A histidine on one of the target's helices, with a tryptophan and a proline about a turn away, marked the middle of this binding site. The target was 5-formyltetrahydrofolate cyclo-ligase from Siphonobacter, an enzyme of folate metabolism, and the binder was a 90-residue miniprotein.

The target sequence was: MTKAELRKQGREQRKNLLPEEAVIHSLSIIQHFQEADFLRDIQVLHVFLPIRKQKEVDNWPLIHRIWGSYPHIQVVTSVSDLKTREMRHFPLTPDTPVVENAWGIPEPEAEEMIAEERIDLVLLPLLAFDRSGYRVGYGMGFYDRFLAKCRKDVQKVGFSFFGPSDRIDDVDRYDIPMDACVTPEGCCYFR

The binder started as: MRRRRRSRELRRELRKILKALRALQFLAEFLRYALSFGGRGYSPRRRYDHLEYFIHKFEFAFKMLWRLIKKVFDQYDMTVSEFLEAFLSQ

Folding the sequences together gives this model.
């Protein structure tokens, strides 16, 4: 299937997800992520802030768990510039205000930016992924551009409500595959 | 002679209930951490917003748990004792 077909399928699958199912599945994903030992040797974790209108995996319970149980891990999140397709990264602390913009996208209100080179692990939002670790996002290329600026050893971990899809037919050379993807059923490793 | 297919279907539904219970347990532990943030620079406004968020998630997780339990009782016509025996053997 093409990326465009998989985006449509992924949006339909999310639309059919009951709100209470989404809560249970998000928590299962977080539990599998914690059990899989991803947090052991990292100091800087980049997280997406879930876009409510898009029914993204809700990783807020993970963020709170990190603040409470892993205070040595710095949590980082981003503001996206839709015109330039660039992301700017900022510390996310319990005191950082988070406000949705006019499009319903949550944004941290912070001033001190964090360089991509400091990030040890990136949590990736996605609509679909295949068994080779390639993902389908919203089609803007934000995360591929972001990951290209990260260190080569950055861990790339997706969160998905659904298991892997059919092969993505139109992967290009700028697409950066994930190292793993966590679903409600467990972790999928690609390497 | 027992119905192997019905027993396998019941075990699958009981595992979904267990998953929902684990989700509620995770939320409860999480609320404990959120309440403990008061001495770490956690603002009253920020803590209050997070509490409302977690209460809302509790409501959804409990709704799912209830829906799953009701399905088992409706579909398998079992007593509470039979349910507990089957569930605790998971």
């Amino acid at each position: 299937m093409t990326k465009a077909e998989l985006r449509k399928q992924g949006r339909e699958q999310r639309k059919n997800l009951l709100p209470e199912e989404a809560v249970i599945h998000s928590l299962s994903i977080i539990q599998h992520f914690q059990e899989a030992d991803f947090l052991r040797d990292i100091q800087v974790l980049h997280v997406f802030l879930p876009i409510r209108k898009q029914k993204e995996v809700d990783n807020w319970p993970l963020i709170h768990r990190i603040w409470g149980s892993y205070p040595h891990i710095q949590v980082v999140t981003s503001v996206s510039d839709l015109k330039t397709r660039e992301m700017r990264h900022f510390p996310l602390t319990p005191d950082t205000p988070v406000v949705e913009n006019a499009w319903g996208i949550p944004e941290p209100e912070a001033e001190e930016m964090i360089a991509e080179e400091r990030i040890d692990l990136v949590l990736l939002p996605l609509l679909a992924f295949d068994r080779s670790g390639y993902r389908v996002g919203y089609g803007m290329g934000f995360y591929d551009r972001f990951l290209a600026k990260c260190r080569k050893d950055v861990q790339k971990v997706g969160f998905s409500f659904f298991g892997p899809s059919d092969r993505i037919d139109d992967v290009d050379r700028y697409d950066i595959p994930m190292d793993a993807c966590v679903t409600p059923e467990g972790c999928c490793y690609f390497r | 002679m027992r119905r192997r297919r019905r027993s396998r279907e019941l075990r699958r539904e009981l595992r979904k209930i267990l998953k929902a219970l684990r989700a509620l347990q995770f939320l409860a532990e999480f609320l404990r951490y959120a309440l403990s943030f008061g001495g770490r620079g956690y603002s009253p406004r920020r803590r209050y917003d997070h509490l409302e968020y977690f209460i809302h998630k509790f409501e959804f997780a409990f709704k799912m748990l209830w829906r799953l339990i009701k399905k088992v009782f409706d579909q398998y016509d079992m007593t509470v004792s039979e349910f507990l025996e089957a569930f605790l053997s998971q």

Every structure and binding effect described here was calculated, and only experiments could confirm them. The binder met the target with two helices and the loop between them. Each mutant was built from, and compared with, the parent sequence, meaning the best design up to that point. All substitutions were in the binder.

## Mutant 1: R22Q/A23S

R22Q/A23S changed two neighbors in the first helix. The backbone of Arg22 had hydrogen-bonded to the target's Gln31, and Ala23 had rested against the target's Leu27.

The pair came out behind in the prediction and was dropped. The mutant could not be placed reliably on the target, so its contacts were unknown. A polar serine may have suited the leucine surface poorly, but either substitution could have been responsible.

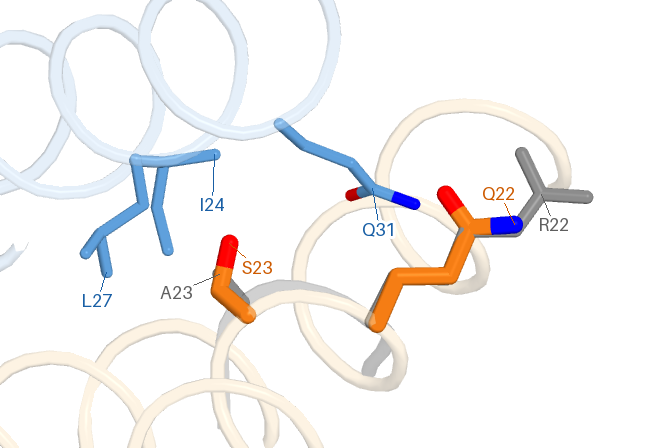
R22Q/A23S is shown near the target's Ile24, Leu27 and Gln31, with old side chains in gray, new ones in orange and target residues in blue. Only one of the repeated predictions is pictured each time, with dashes for its possible hydrogen bonds; the discussion ignores those that don't recur across predictions.

## Mutant 2: F54Q

In the second helix, F54Q replaced a phenylalanine that lay against the target's Pro61 and His64.

Predicted binding was weaker, and the parent sequence stayed. No dependable pose emerged. Proline and histidine both pair well with flat rings, and a flexible glutamine probably offered them a poorer surface.

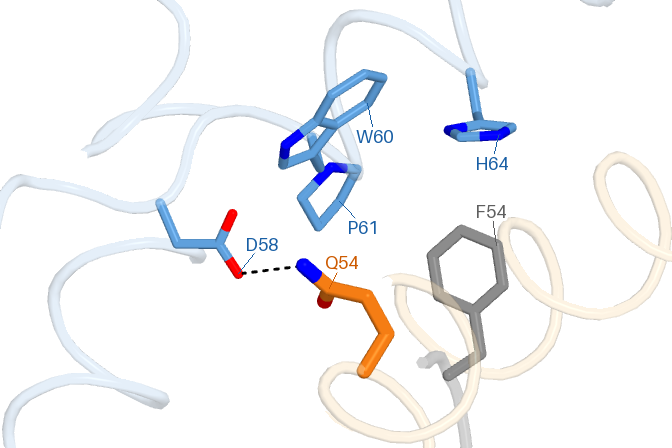
F54Q is shown with the target's Asp58, Trp60, Pro61 and His64.

## Mutant 3: A20G

A20G removed a methyl group from the first helix, where Ala20 only grazed the target's Ile24.

This mutant was expected to be a weaker binder and was set aside. Its position on the target was uncertain. With so little contact to lose, the likelier cause was glycine's tendency to loosen a helix.

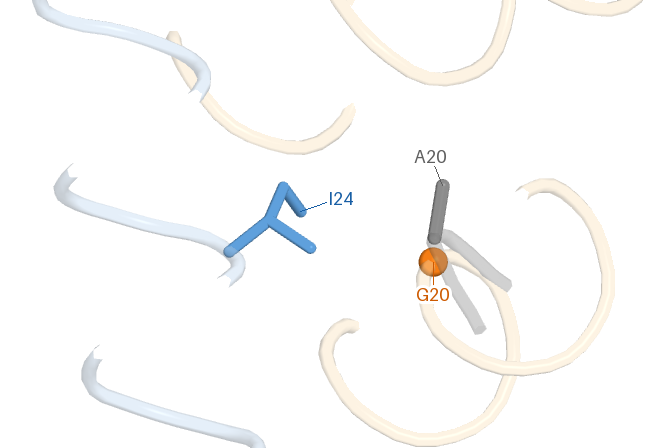
A20G is shown beside the target's Ile24.

## Mutant 4: F30V

F30V put a small, branched side chain in place of Phe30, which sat in the first helix against the target's Pro61 and His64.

It came out ahead in the prediction and became the parent sequence. Val30 kept both partners and also reached the target's Arg65. In the binder's second helix, Tyr53 gained contact with the target's Pro61, while His50 left the target's Trp60. The smaller residue may have let the helices settle more comfortably on this patch.

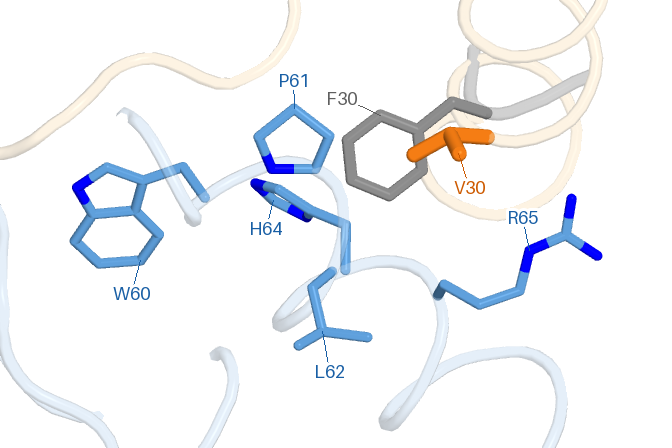
F30V is shown with the target's Trp60, Pro61, Leu62, His64 and Arg65.

## Mutant 5: R22L

R22L made position 22 hydrophobic. The arginine's link to the target had been its backbone hydrogen bond to Gln31.

Predicted binding was far weaker, so the arginine was retained. The complex could not be modelled with confidence. Leucine has the same backbone, so that bond alone did not explain the loss. Arginine's charge or long polar reach may have mattered.

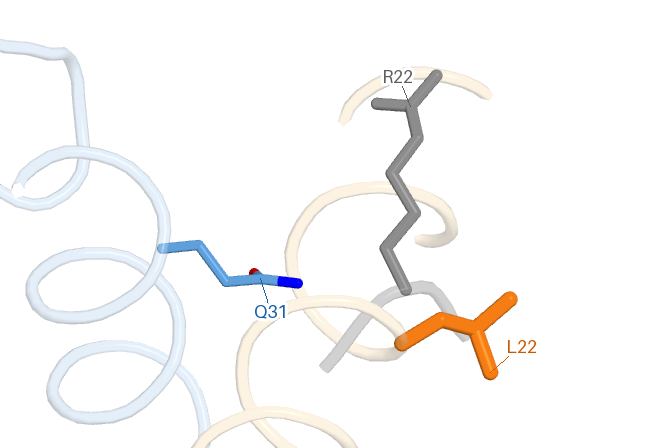
R22L, laid onto the pose of the parent sequence, is shown near the target's Gln31.

## Mutant 6: A23K

A23K introduced a long, charged side chain where Ala23 nestled against the target's Ile24 and Leu27.

The mutant fell far behind in the prediction and was discarded. It had no trustworthy pose, but a snug hydrophobic spot would plausibly have resisted both the bulk and the charge of lysine. The earlier serine mutant was compatible with a preference for something small and nonpolar here.

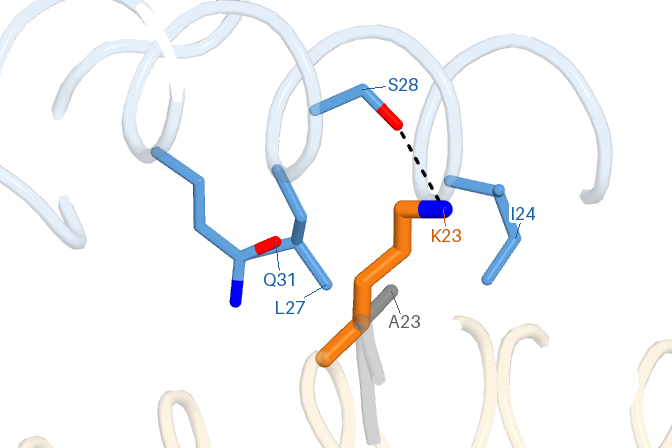
A23K is shown with the target's Ile24, Leu27, Ser28 and Gln31.

## Mutant 7: R67E

R67E reversed a charge in the second helix. Arg67 had touched the target's Leu18 and formed a salt bridge with its Glu20.

Predicted binding was essentially unchanged, and the parent sequence stood. Glu67 made no lasting contact, but the binder's Lys63 picked up a salt bridge to Glu20, which may have compensated. Farther away, the bridge between the binder's Glu29 and the target's Arg65 disappeared.

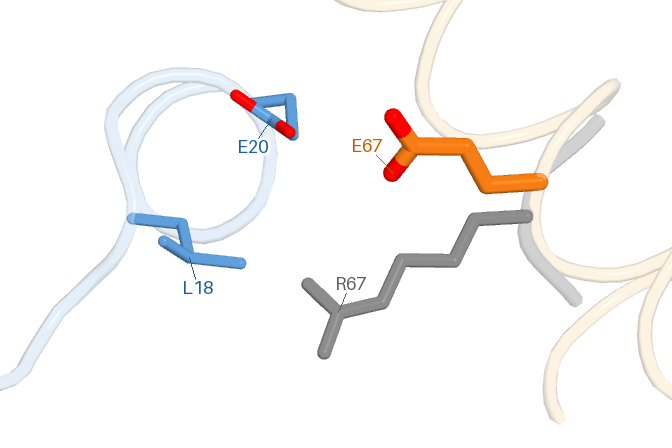
R67E is shown with the target's Leu18 and Glu20.

## Mutant 8: Y42A/R67K

Y42A/R67K trimmed a loop tyrosine that leaned on the target's Pro94, and exchanged the arginine contacting the target's Leu18 and Glu20 for lysine.

The result was expected to be a stronger binder, and both substitutions were carried forward. Ala42 still touched Pro94, and Lys67 kept the Glu20 salt bridge while losing Leu18. The binder's Arg46 gained contact with the target's Asp95 and hydrogen bonds to the backbone of its Pro94 and Thr96. Removing the ring may have let the loop fit more closely, although neither substitution was tested alone.

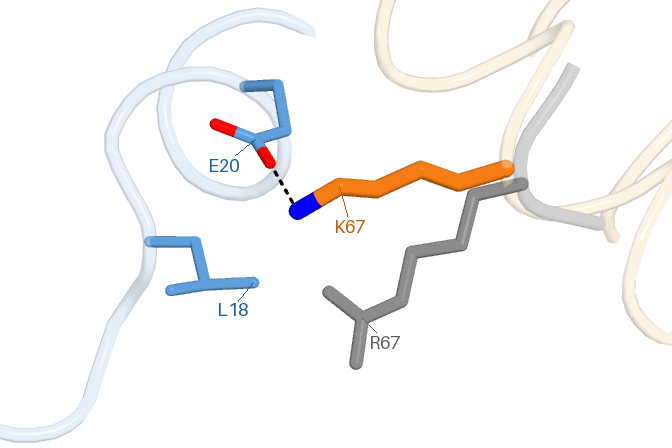
R67K is shown with the target's Leu18 and Glu20.

## Mutant 9: F26R/F54Y

F26R/F54Y altered a phenylalanine in each helix. Phe26 had spread across the target's Leu27, Ile30, Gln31 and Gln34, while Phe54 rested on its His64.

The prediction put this mutant behind, and it was not kept. Arg26 touched only Gln31, to which it hydrogen-bonded, and Tyr54 stayed on His64 and added a hydrogen bond. The binder's Tyr33 gained a bond to the target's Ser69, but its Arg22, Ser43 and His50 lost hydrogen bonds. The new polar contacts may not have repaid the lost hydrophobic cover at position 26, though the tyrosine could also have contributed.

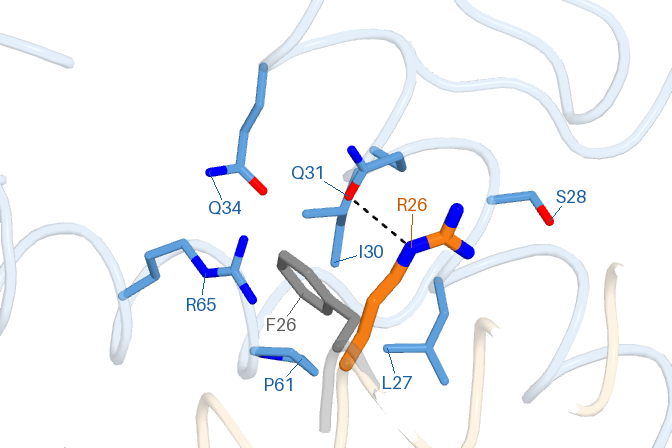
F26R is shown with the target's Leu27, Ser28, Ile30, Gln31, Gln34, Pro61 and Arg65.

## Mutant 10: R22L/L27I

R22L/L27I combined leucine at position 22, whose backbone had bonded to the target's Gln31, with isoleucine at position 27, where the binder's leucine met the target's own Leu27.

A much weaker binder was predicted, and the parent sequence remained. No reliable placement was found. R22L had been very costly by itself and could have accounted for this, leaving the isoleucine's effect unknown.

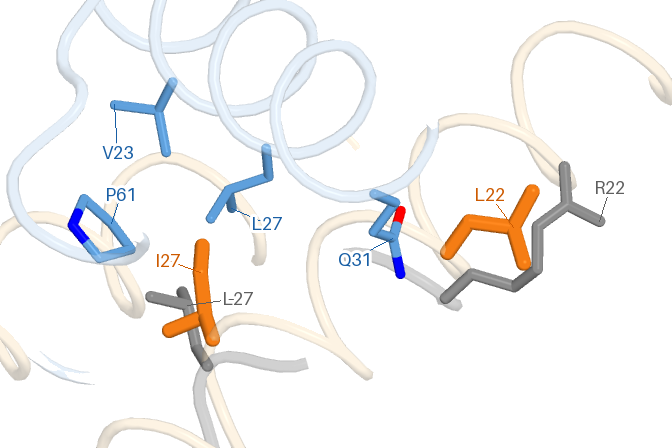
R22L/L27I, laid onto the pose of the parent sequence, is shown with the target's Val23, Leu27, Gln31 and Pro61.

## Mutant 11: K19W

K19W placed a bulky ring in the first helix. Lys19 had touched the target's Ile24, hydrogen-bonded to the backbone of its Pro184 and formed a salt bridge with its Glu185.

Predicted binding dropped sharply, and the lysine stayed. Trp19 merely brushed the target's Ser28, Pro184 and Glu185. The binder's Phe26 gained contact with the target's Arg65, but its Arg22 and Arg46 lost hydrogen bonds. Lysine's charged tip, able to engage a carboxylate and a backbone carbonyl together, had probably anchored this edge.

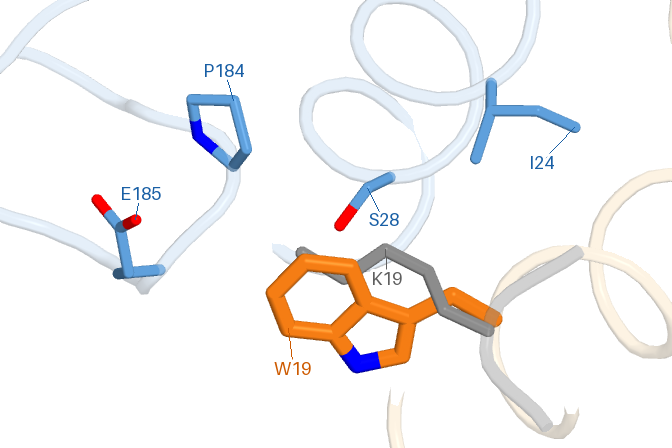
K19W is shown with the target's Ile24, Ser28, Pro184 and Glu185.

## Mutant 12: F60L

F60L exchanged an aromatic side chain for an aliphatic one in the second helix, facing the target's Pro19, Glu20 and Val23.

Predicted binding was stronger, and this became the parent sequence. Leu60 touched the same residues, so the contacts did not explain the gain. Leucine may simply have fitted the surface or the helix better.

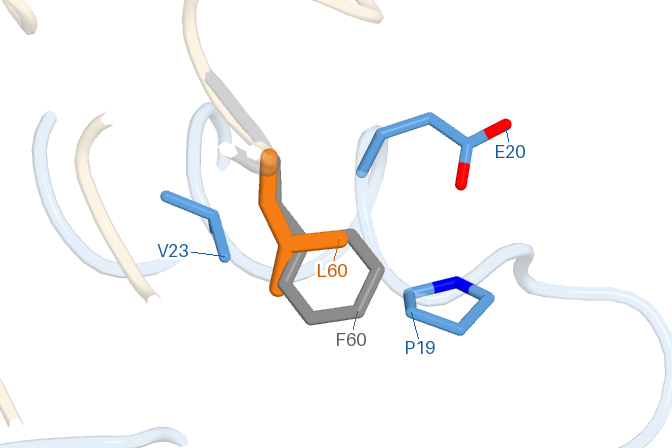
F60L is shown with the target's Pro19, Glu20 and Val23.

## Mutant 13: Y33I

Late in the first helix, Y33I replaced a tyrosine lying over the target's Gly68.

The mutant was about level in the prediction and was not adopted. Ile33 reached the target's Arg65 as well as Gly68, but the binder's Ala42 and Ser43 let go of the target's Pro94 and Asp95. The gain and the losses may have cancelled.

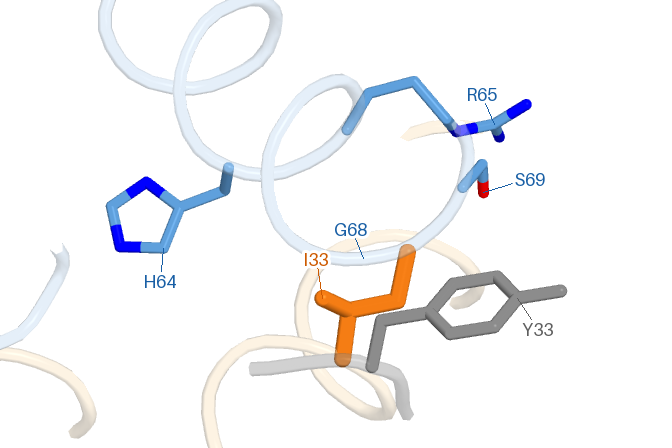
Y33I is shown with the target's His64, Arg65, Gly68 and Ser69.

## Mutant 14: G41M

G41M added a side chain to the loop, where Gly41 had only faint contact with the target's Asp95.

Predicted binding hardly moved, so the glycine remained. Met41 settled against the target's Pro94, and the binder's Phe37 gained contact with the target's Gly68. These peripheral additions apparently counted for little.

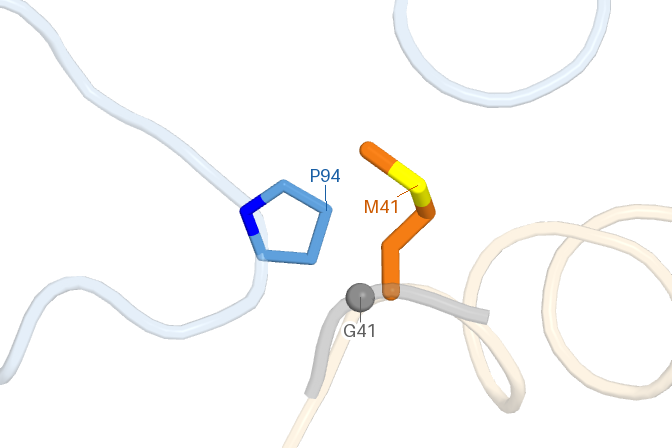
G41M is shown beside the target's Pro94.

## Mutant 15: G41M/F54H

G41M/F54H again replaced the glycine near the target's Asp95, and also put histidine in place of the phenylalanine on the target's His64.

It was expected to bind about as well as the parent sequence, which was retained. Met41 had no consistent partner this time, while His54 met the target's Trp60, Pro61 and His64. The binder's Phe26, Ala42 and Ser43 each lost some contact. Set beside F54Q, this suggested that a ring at position 54 mattered more than strict hydrophobicity.

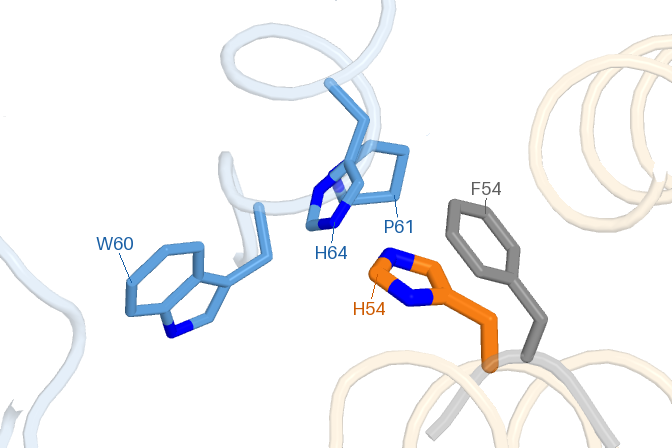
F54H is shown with the target's Trp60, Pro61 and His64.

## Mutant 16: Q75R

Q75R added a positive charge farther along the second helix, where Gln75 had no regular contact with the target.

The prediction showed no real difference, and the substitution was left out. Arg75 found no partner either, probably because it lay too far from the interface.

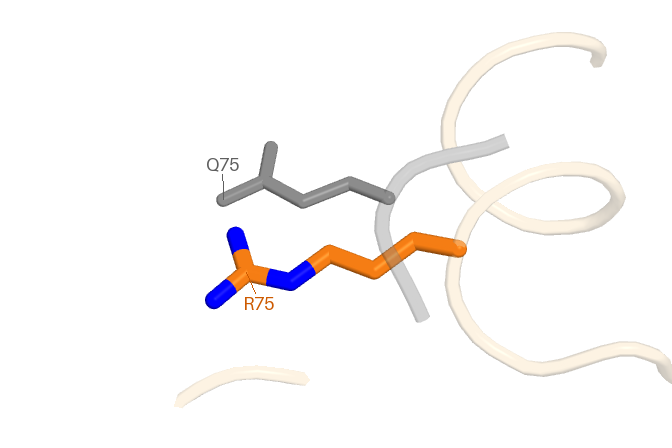
Q75R is shown with no target residue close enough to be drawn.

## Mutant 17: A34I/K57L

A34I/K57L made both helices more hydrophobic. Ala34 had just reached the target's His64, and Lys57 had formed a salt bridge with its Asp58.

This mutant came out ahead in the prediction, and both substitutions were kept. Ile34 pressed against His64, while Leu57 gave up the bridge and lightly touched the target's Val23, Asp58 and Pro61. The binder's Tyr33 and Phe54 gained the target's Trp67 and Trp60, respectively, and its Lys19 bonded to the backbone of the target's Pro184, although Phe26 lost the target's Gln34. Fuller packing around the histidine was a plausible cause, but the two substitutions could not be credited separately.

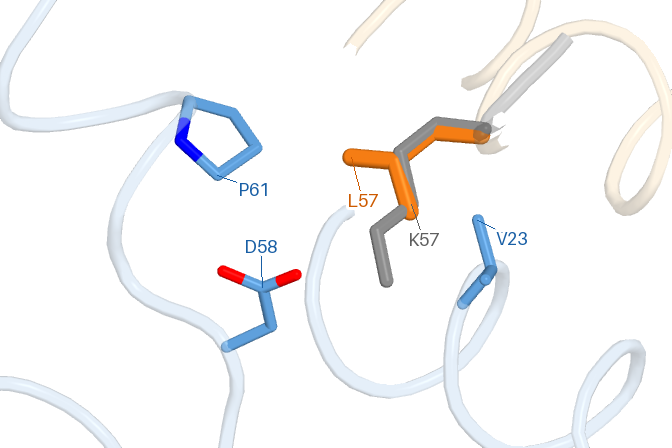
K57L is shown with the target's Val23, Asp58 and Pro61.

## The design and its site

The best design carried F30V/A34I/Y42A/K57L/F60L/R67K. Its interface was modelled with confidence, and its predicted binding was far stronger than that of the starting design.

Its sequence was: MRRRRRSRELRRELRKILKALRALQFLAEVLRYILSFGGRGASPRRRYDHLEYFIHLFELAFKMLWKLIKKVFDQYDMTVSEFLEAFLSQ

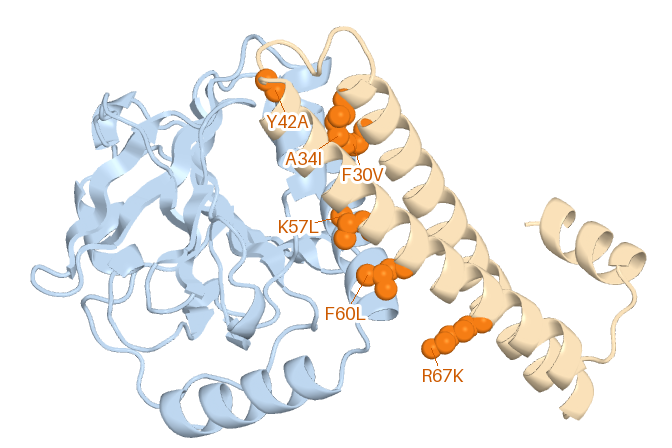
The whole final complex is shown with the target in pale blue, the binder in pale orange and the side chains that differ from the start as orange spheres.

The predictions favored a mostly hydrophobic center around the target's His64, Trp60 and Pro61, with a ring at binder position 54 and valine rather than phenylalanine at 30. Isoleucine at 34 and leucine at 57 were favored as a pair, and the binder's His50 and Tyr53 supplied hydrogen bonds to the target's His64 and Asp58. Along the target's helix from Pro19 to Gln31, the preferred binder residues were leucine at 60, a small alanine at 23 and, less certainly, a broad phenylalanine at 26.

At the edges, the predictions favored keeping the binder's Arg22, and its Lys19 against the target's Glu185. The binder's Lys63 and Lys67 both served the target's Glu20, though the charge at 67 appeared dispensable. The binder's Ala42, Ser43 and Arg46 held the target's loop from Pro94 to Thr96, while positions 33, 41 and 75 were indifferent to the substitutions tried. The substitutions to avoid, by these predictions, were tryptophan at 19, glycine at 20, leucine at 22, lysine at 23 and glutamine at 54.